The target is a DUF1667 domain-containing protein from Collinsella.

Target sequence: MSNCTVKDFYCTVCPSECHLTVTLDETGSVVSVAGNSCPRGERFGRQEATCPMRVLASTVRLEGAHTGEPLIPVRTREAIPLSLQAQAMDAIRKARVTAPVKMGDIVLANICDTGVDVVASCSAR

Starting nanobody sequence: QLQLVESGGGLVQAGGSMRLSCAASRNILIFEVGWHRQAPGKQRELVAKILIDNIEYADSVKGRFTISRDNTKNTVYLQMNSLKVEDTAVYYCAAENPKRGEDYWGQGTQVTVSS

Predicted structure:
Amino acid sequence: MSNCTVKDFYCTVCPSECHLTVTLDETGSVVSVAGNSCPRGERFGRQEATCPMRVLASTVRLEGAHTGEPLIPVRTREAIPLSLQAQAMDAIRKARVTAPVKMGDIVLANICDTGVDVVASCSAR
Amino acid sequence: QLQLVESGGGLVQAGGSMRLSCAASRNILIFEVGWHRQAPGKQRELVAKILIDNIEYADSVKGRFTISRDNTKNTVYLQMNSLKVEDTAVYYCAAENPKRGEDYWGQGTQVTVSS
């Protein structure tokens, strides 16, 4: 009686792009990781299977730009848990910035209490 | 740069309880935070770790130890119950960000369980 779930990934921690097979039990706990060539690949597989992390890219309302552009692209400075993406998008949709804006400026500090800032991906005058 | 400070260690009788705290210098929510221990003459081993809602325990401590996090205080706790002499070790707090290859360690706190 083994109702384990198997997930497949390609490791991104090095150029070898190992094909990882991660086995989880019915509670979602990692039972095994196979196919990694190094310890970092094993850690990558565990994290991808249980708590995937992503950089979130979107746009926010821009006010007062010289050119009249209504939006500016933004991104999270670091990867954040994918499970928080919907909450992060809610905050981003409500956010506004006033020109001028420089690339890298903090648009939203500490998104979803992660300690990660959302920053402008380009400048706007 | 992240600094971790452990506290709460000391001497306790077998069967007793103790709570360790790991205070971080900043928000550690995106870090995998855990407790490791090293007994004299043995290799350092994982005790418990937490990332978001994912918690893992070493088999030797399941049911006796509980890891938890207070994000408002940037602190991770290890509640140790039903302590045994073999739990005697230096306990270290560690925070990892595997995406960036960042590992941070505290200096450790001694836990001694007497029979």

Both the structures and the binding changes described here are computer predictions, not measurements.

## Mutant 1: N27→T

N27, in the nanobody's CDR1 loop, hydrogen-bonds to the backbone of target D113 and rests against G115. Swapping it for threonine sends computed binding sharply down, so the starting design remains the parent, the best design so far and the base for the next swap.

The mutant has no reliable predicted position on the target. Threonine is also polar, but it is shorter and may not reach D113.

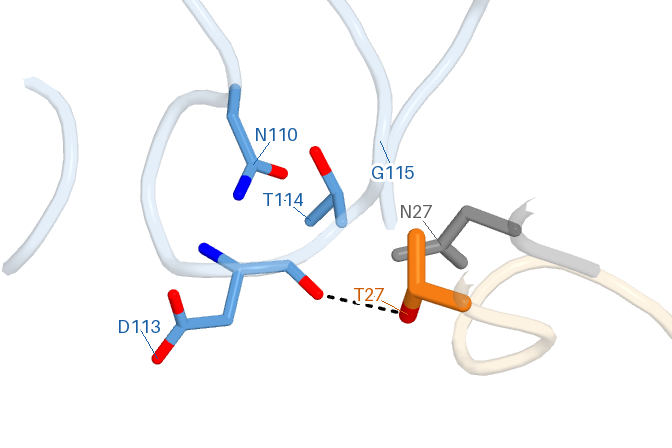
N27→T beside target N110, D113, T114 and G115, with the old side chain in gray, the new one in orange and the target's residues in blue. Throughout, dashed lines are the polar contacts of just the one model drawn; only those that persist from model to model count as bonds in the text.

## Mutant 2: I30→R

Further along CDR1, I30 sits against target M53, E78, T114 and V116. With arginine in its place, the nanobody is a far poorer predicted binder than the parent.

No convincing bound arrangement emerges. Although arginine could in principle pair with E78, its long, charged side chain probably fits badly beside the nonpolar M53 and V116.

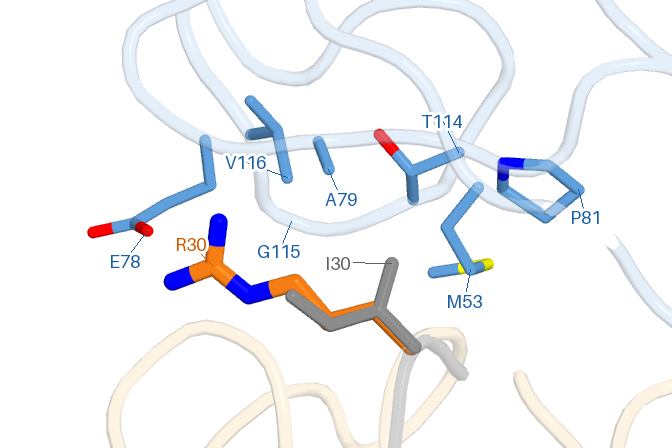
I30→R laid onto the parent's pose, with target M53, E78, T114 and V116 among the residues drawn.

## Mutant 3: L51→A

The nanobody's L51, in CDR2, touches the target's C51. Trimming it to alanine makes computed binding drop steeply, and the parent stays.

The predicted complex is too uncertain to read contacts from. Alanine keeps only a methyl group, which likely leaves a gap where leucine meets the cysteine.

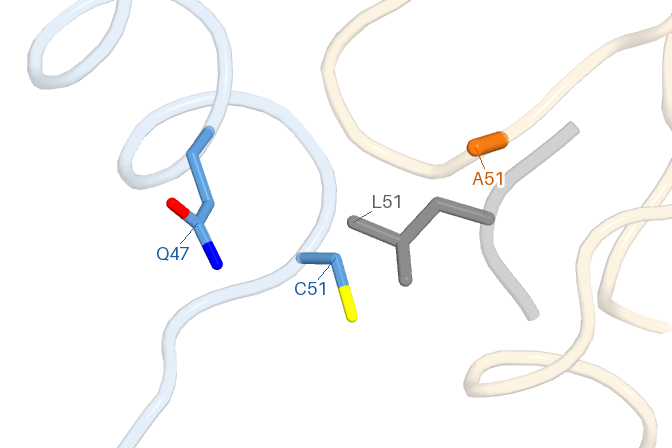
L51→A next to target Q47 and C51.

## Mutant 4: I30→L

This swap replaces I30 with its isomer leucine, changing the shape presented to target M53, E78, T114 and V116. The result is a much poorer predicted binder, and isoleucine stays.

The mutant cannot be placed on the target with confidence. Since the two residues are alike in size and greasiness, the position of the branch may be what counts: isoleucine forks one carbon closer to the backbone.

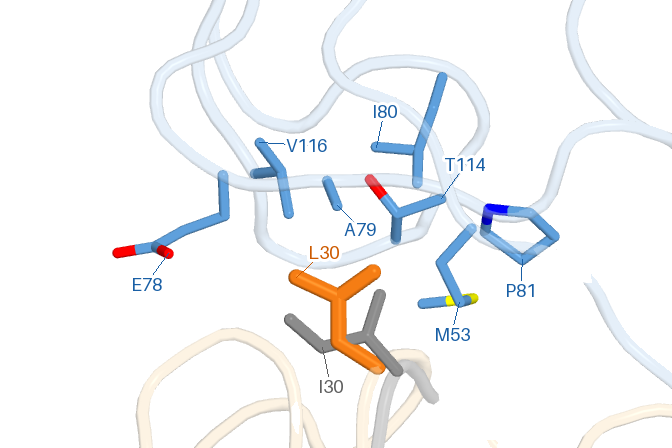
I30→L overlaid on the parent's pose, near target M53, E78, P81, T114 and V116.

## Mutant 5: G101→Y

G101, in CDR3, only grazes target R40. When it becomes tyrosine, computed binding goes up, and this mutant is the new parent.

Y101 lies against target R40 and R43. Arginine offers a flat charged tip and a hydrocarbon stalk, both good partners for an aromatic ring, so tyrosine plausibly covers surface that glycine leaves bare.

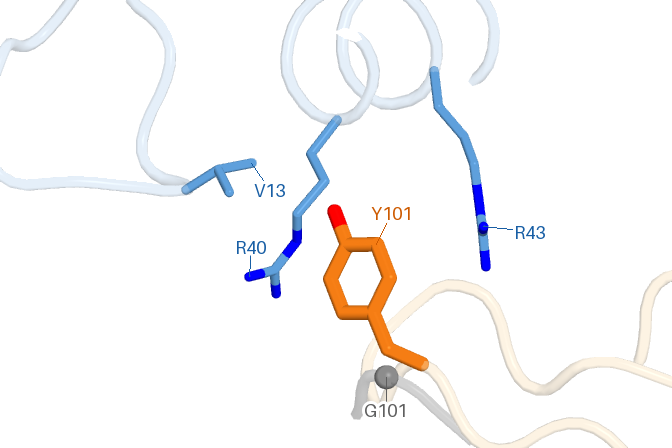
G101→Y with target V13, R40 and R43.

## Mutant 6: N27→S

On the parent carrying Y101, serine replaces N27, the residue that bonds to the target's D113 backbone and touches G115. Computed binding falls a long way, and the swap is dropped.

As with threonine, the prediction gives no dependable complex. Both residues can form hydrogen bonds, which suggests that polarity is of little use here without enough reach.

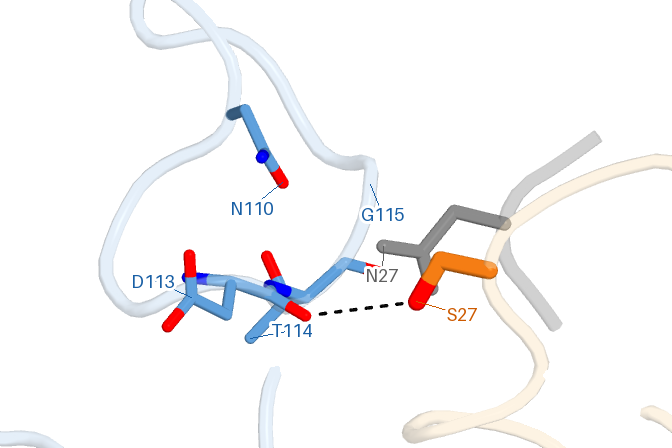
N27→S beside target N110, D113, T114 and G115.

## Mutant 7: L51→A

Alanine again replaces the leucine that meets target C51, this time with Y101 present. The mutant is a far poorer predicted binder than its parent, so L51 stays.

Its placement is once more uncertain. Whatever the tyrosine adds in CDR3, it does not appear to make up for the loss of leucine in CDR2.

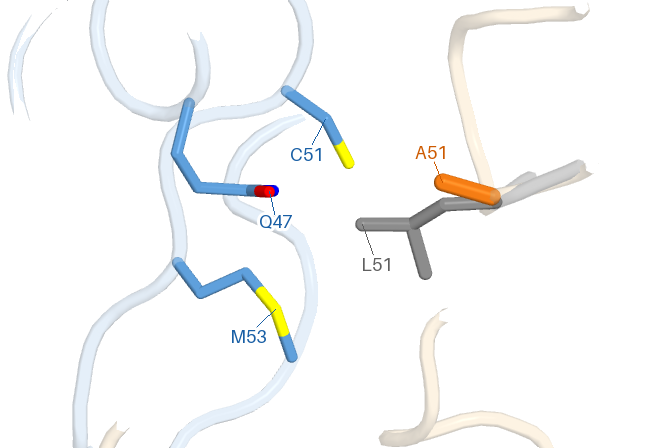
L51→A laid onto the parent's pose, by target Q47, C51 and M53.

## Mutant 8: L51→Y

Here L51 trades its aliphatic side chain, which leans on target C51, for a larger tyrosine. Computed binding goes down heavily, and the parent is unchanged.

There are no trustworthy new contacts to inspect, but a rigid ring may be too bulky for the space. Taken with alanine, this hints at a site suited to a medium-sized nonpolar residue.

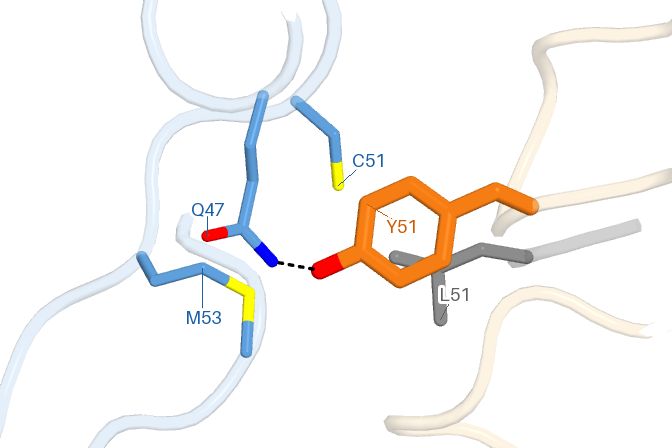
L51→Y with target Q47, C51 and M53.

## Mutant 9: P98→L

P98, in CDR3, rests on target Q47. Swapping it for leucine gives a better predicted binder, which becomes the parent and carries both L98 and Y101.

L98 settles against R40, R43 and F44 on a target helix. Other contacts shift too: the nanobody's L51 picks up Q47, while Y101 leaves R43 and hydrogen-bonds to the backbone of target V13. The gain may come from leucine covering F44 and the arginine stalks, from freeing the loop of proline's constraint, or from both.

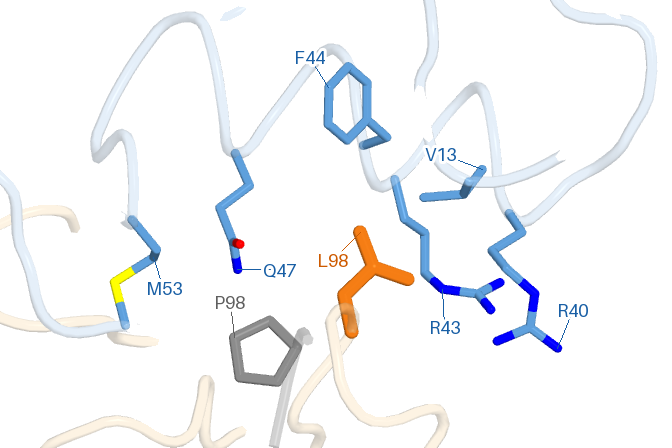
P98→L among target V13, R40, R43, F44, Q47 and M53.

## Mutant 10: I52→M

In CDR2, I52 contacts target C51 and P81. With methionine there, computed binding rises, and M52 joins L98 and Y101 in the parent.

M52 keeps the old contacts and extends to target L84. Methionine is longer and more flexible than isoleucine, which probably lets it lie along more of this nonpolar patch.

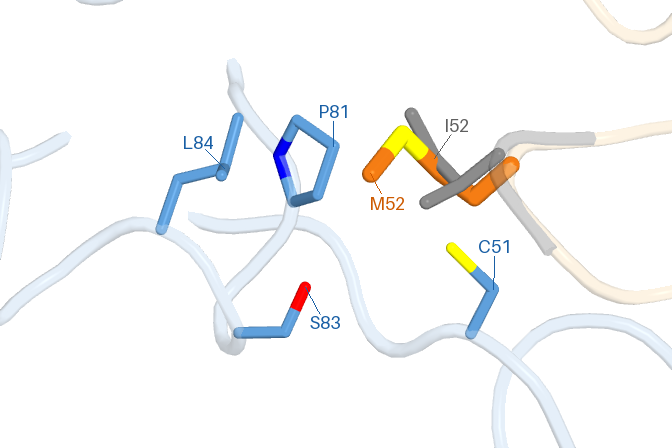
I52→M beside target C51, P81, S83 and L84.

## Mutant 11: Y101→F

The parent's Y101 touches target V13 and R40 and hydrogen-bonds to the V13 backbone. Swapping it for phenylalanine removes just the hydroxyl. Computed binding holds about level, and the parent keeps tyrosine.

F101 still lies against V13 and R40, without the hydrogen bond. The ring therefore seems to supply most of this position's value.

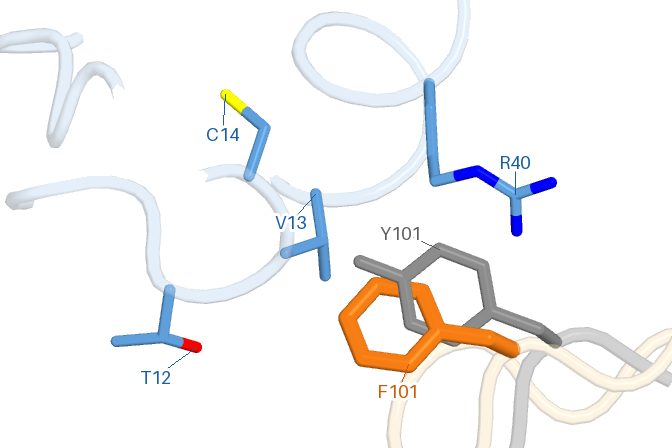
Y101→F with target T12, V13, C14 and R40.

## Mutant 12: N97→D

N97, in CDR3, makes only glancing contact with target E78. Changing it to aspartate, similar in shape but negatively charged, produces a much poorer predicted binder, and the swap is discarded.

D97 has no lasting contact with the target. The nanobody's I30 shifts from E78 to P81 and T114, L51 loses Q47, and L98 loses R40. Repulsion from E78 or a change in loop shape could explain such a widespread disturbance.

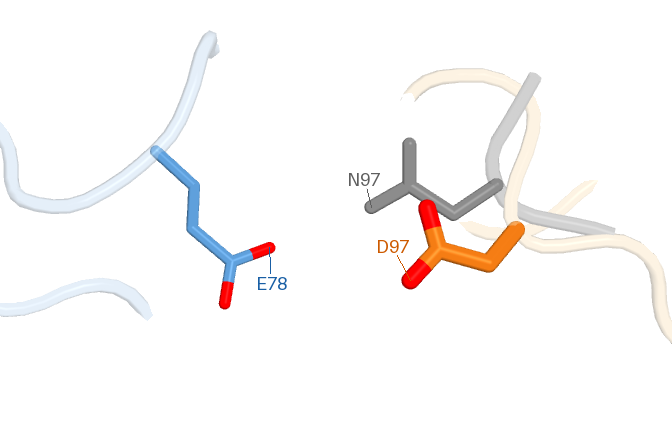
N97→D near target E78.

## Mutant 13: L98→P

This swap restores the original proline in place of L98, which contacts target R40, R43 and F44. Computed binding goes down, and leucine stays.

P98 sits against target Q47 and M53 instead. Although the nanobody's K99 gains contact with A79, L51 loses Q47, and Y101 gives up both R40 and its bond to V13. Leucine appears to help position its neighbors as well as covering the helix.

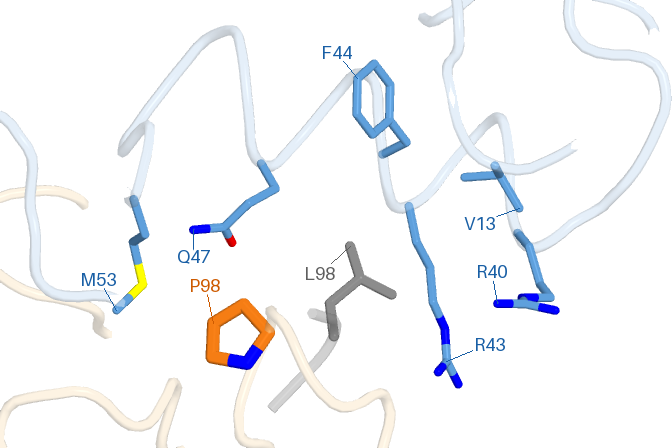
L98→P among target V13, R40, R43, F44, Q47 and M53.

## Mutant 14: M52→G

M52 spans target C51, P81 and L84, and swapping it for glycine removes the side chain altogether. The mutant is a far poorer predicted binder, so the parent stands.

G52 merely brushes C51. The nanobody's L29 now touches P81, but its framework residue N71 loses a hydrogen bond to the target's D113 backbone. Lost nonpolar contact is the likely main cost, perhaps compounded by a floppier CDR2.

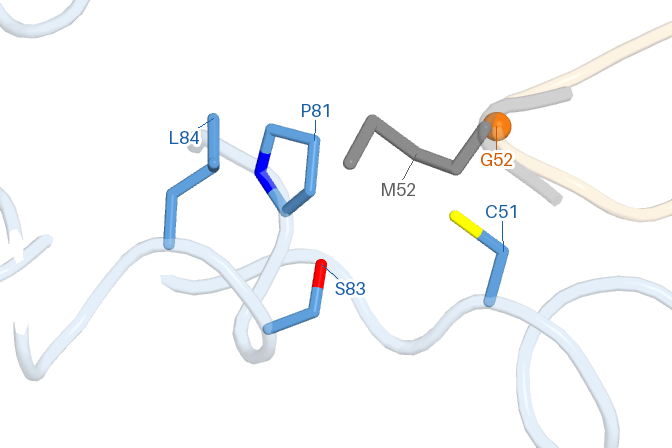
M52→G beside target C51, P81, S83 and L84.

## Mutant 15: D103→S

D103, in CDR3, forms a salt bridge with target R43 in the starting design but has no consistent target partner in the current parent. Swapping it for serine leaves computed binding essentially unchanged, and D103 is retained.

S103 finds no steady partner either, which fits a position that now contributes little. L98 loses target R40 and Y101 loses its bond to V13, suggesting that neither contact is essential.

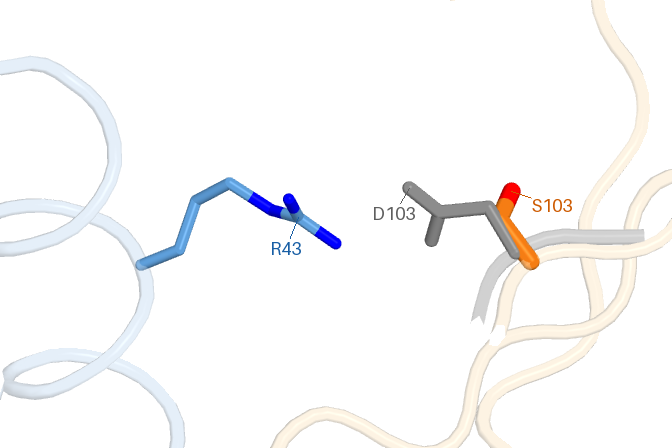
D103→S near target R43.

## Mutant 16: N27→R

Arginine now replaces N27, with its bond to the target's D113 backbone and its contact with G115. The mutant is about as good a predicted binder as the parent, which keeps asparagine.

R27 lies along target D113, T114 and G115 and forms a salt bridge with D113. Elsewhere, the nanobody's N71 and N97 gain hydrogen bonds to D113 and E78 respectively, while its E102 comes near the similarly charged E78. Arginine may be tolerated because it can still engage D113, where serine and threonine seem to fall short.

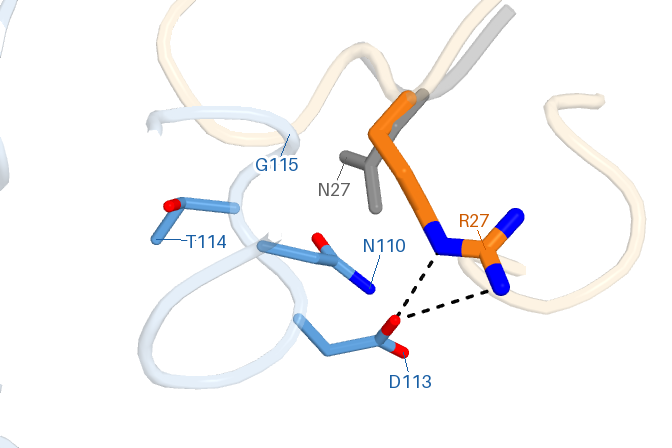
N27→R beside target N110, D113, T114 and G115.

## Mutant 17: L98→G

Glycine takes the place of L98, removing the side chain that lies on target R40, R43 and F44. Computed binding declines, and the swap is not kept.

G98 only skims target Q47. The nanobody's K99 gains A79 and D103 regains its salt bridge with R43, while Y101 loses its bond to V13. Because flexible glycine and rigid proline both trail leucine, its advantage probably lies more in the side chain than in backbone freedom.

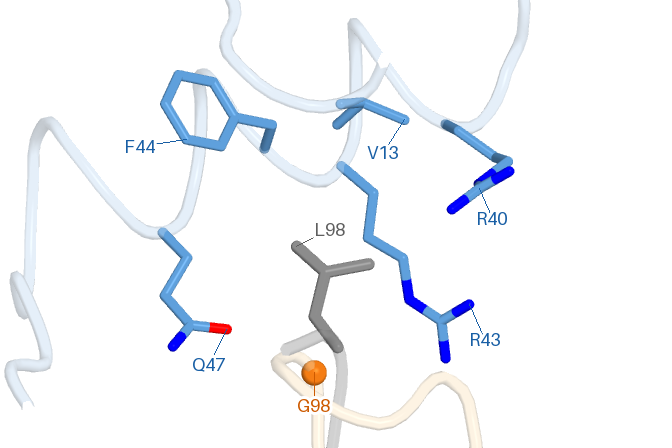
L98→G among target V13, R40, R43, F44 and Q47.

## Mutant 18: I30→M

In the current parent, I30 nestles against target M53, E78 and V116. Swapping it for methionine brings computed binding far down, and isoleucine stays.

The prediction does not settle on a credible complex. With arginine, leucine and methionine all faring badly, this site seems to need isoleucine's compact, branched shape as well as its nonpolar character.

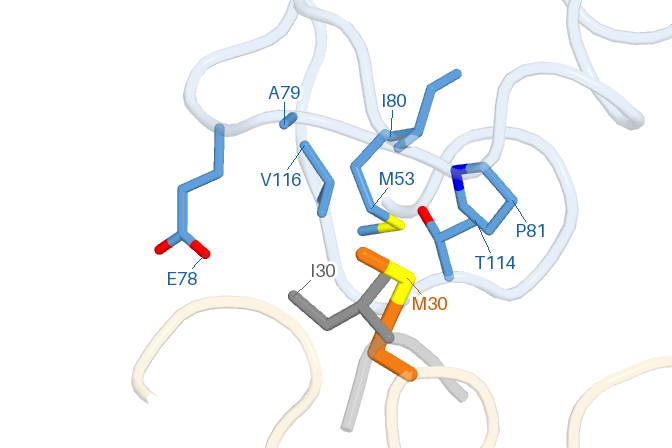
I30→M overlaid on the parent's pose, near target M53, E78, P81, T114 and V116.

## The final design

The best design in the series is mutant 10, which carries G101→Y, P98→L and I52→M. It is a far better predicted binder than the starting nanobody, though confidence in its modelled interface is only moderate.

Final sequence: QLQLVESGGGLVQAGGSMRLSCAASRNILIFEVGWHRQAPGKQRELVAKILMDNIEYADSVKGRFTISRDNTKNTVYLQMNSLKVEDTAVYYCAAENLKRYEDYWGQGTQVTVSS

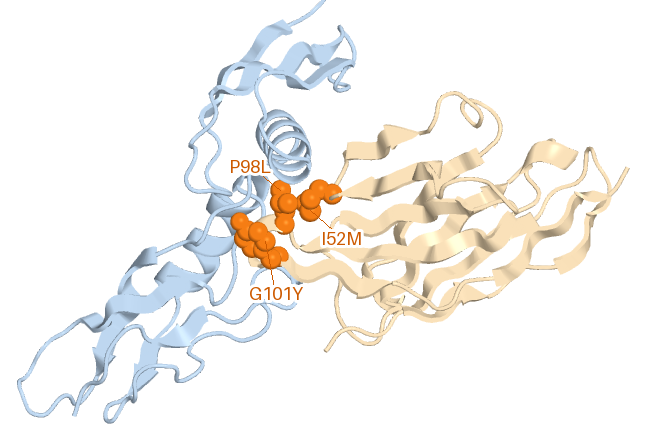
The whole final complex, with the target in pale blue, the nanobody in pale orange and the changed side chains M52, L98 and Y101 as orange spheres.

## What this target wants

The predictions favor well-fitted nonpolar side chains across the nanobody's loops. Isoleucine at 30 meets target M53, E78 and V116, and leucine at 51 meets Q47 and C51; neither tolerates any replacement tried. Computed binding benefits from methionine at 52 reaching target L84, leucine at 98 covering the helix around F44, and an aromatic ring at 101, either tyrosine or phenylalanine, against V13 and R40.

Among polar positions, they favor a residue at 27 that can engage target D113, such as asparagine or arginine. The final model also has salt bridges from the nanobody's E56, E96, K99 and R100 to target R46, R43, E48 and E78 respectively, though no swap tests their worth. Position 103 accepts serine as readily as aspartate.

The changes to avoid, on these predictions, are short hydroxyl side chains at 27, reshaping 30, a much smaller or larger residue at 51, glycine at 52, glycine or proline at 98, and a negative charge at 97 beside target E78.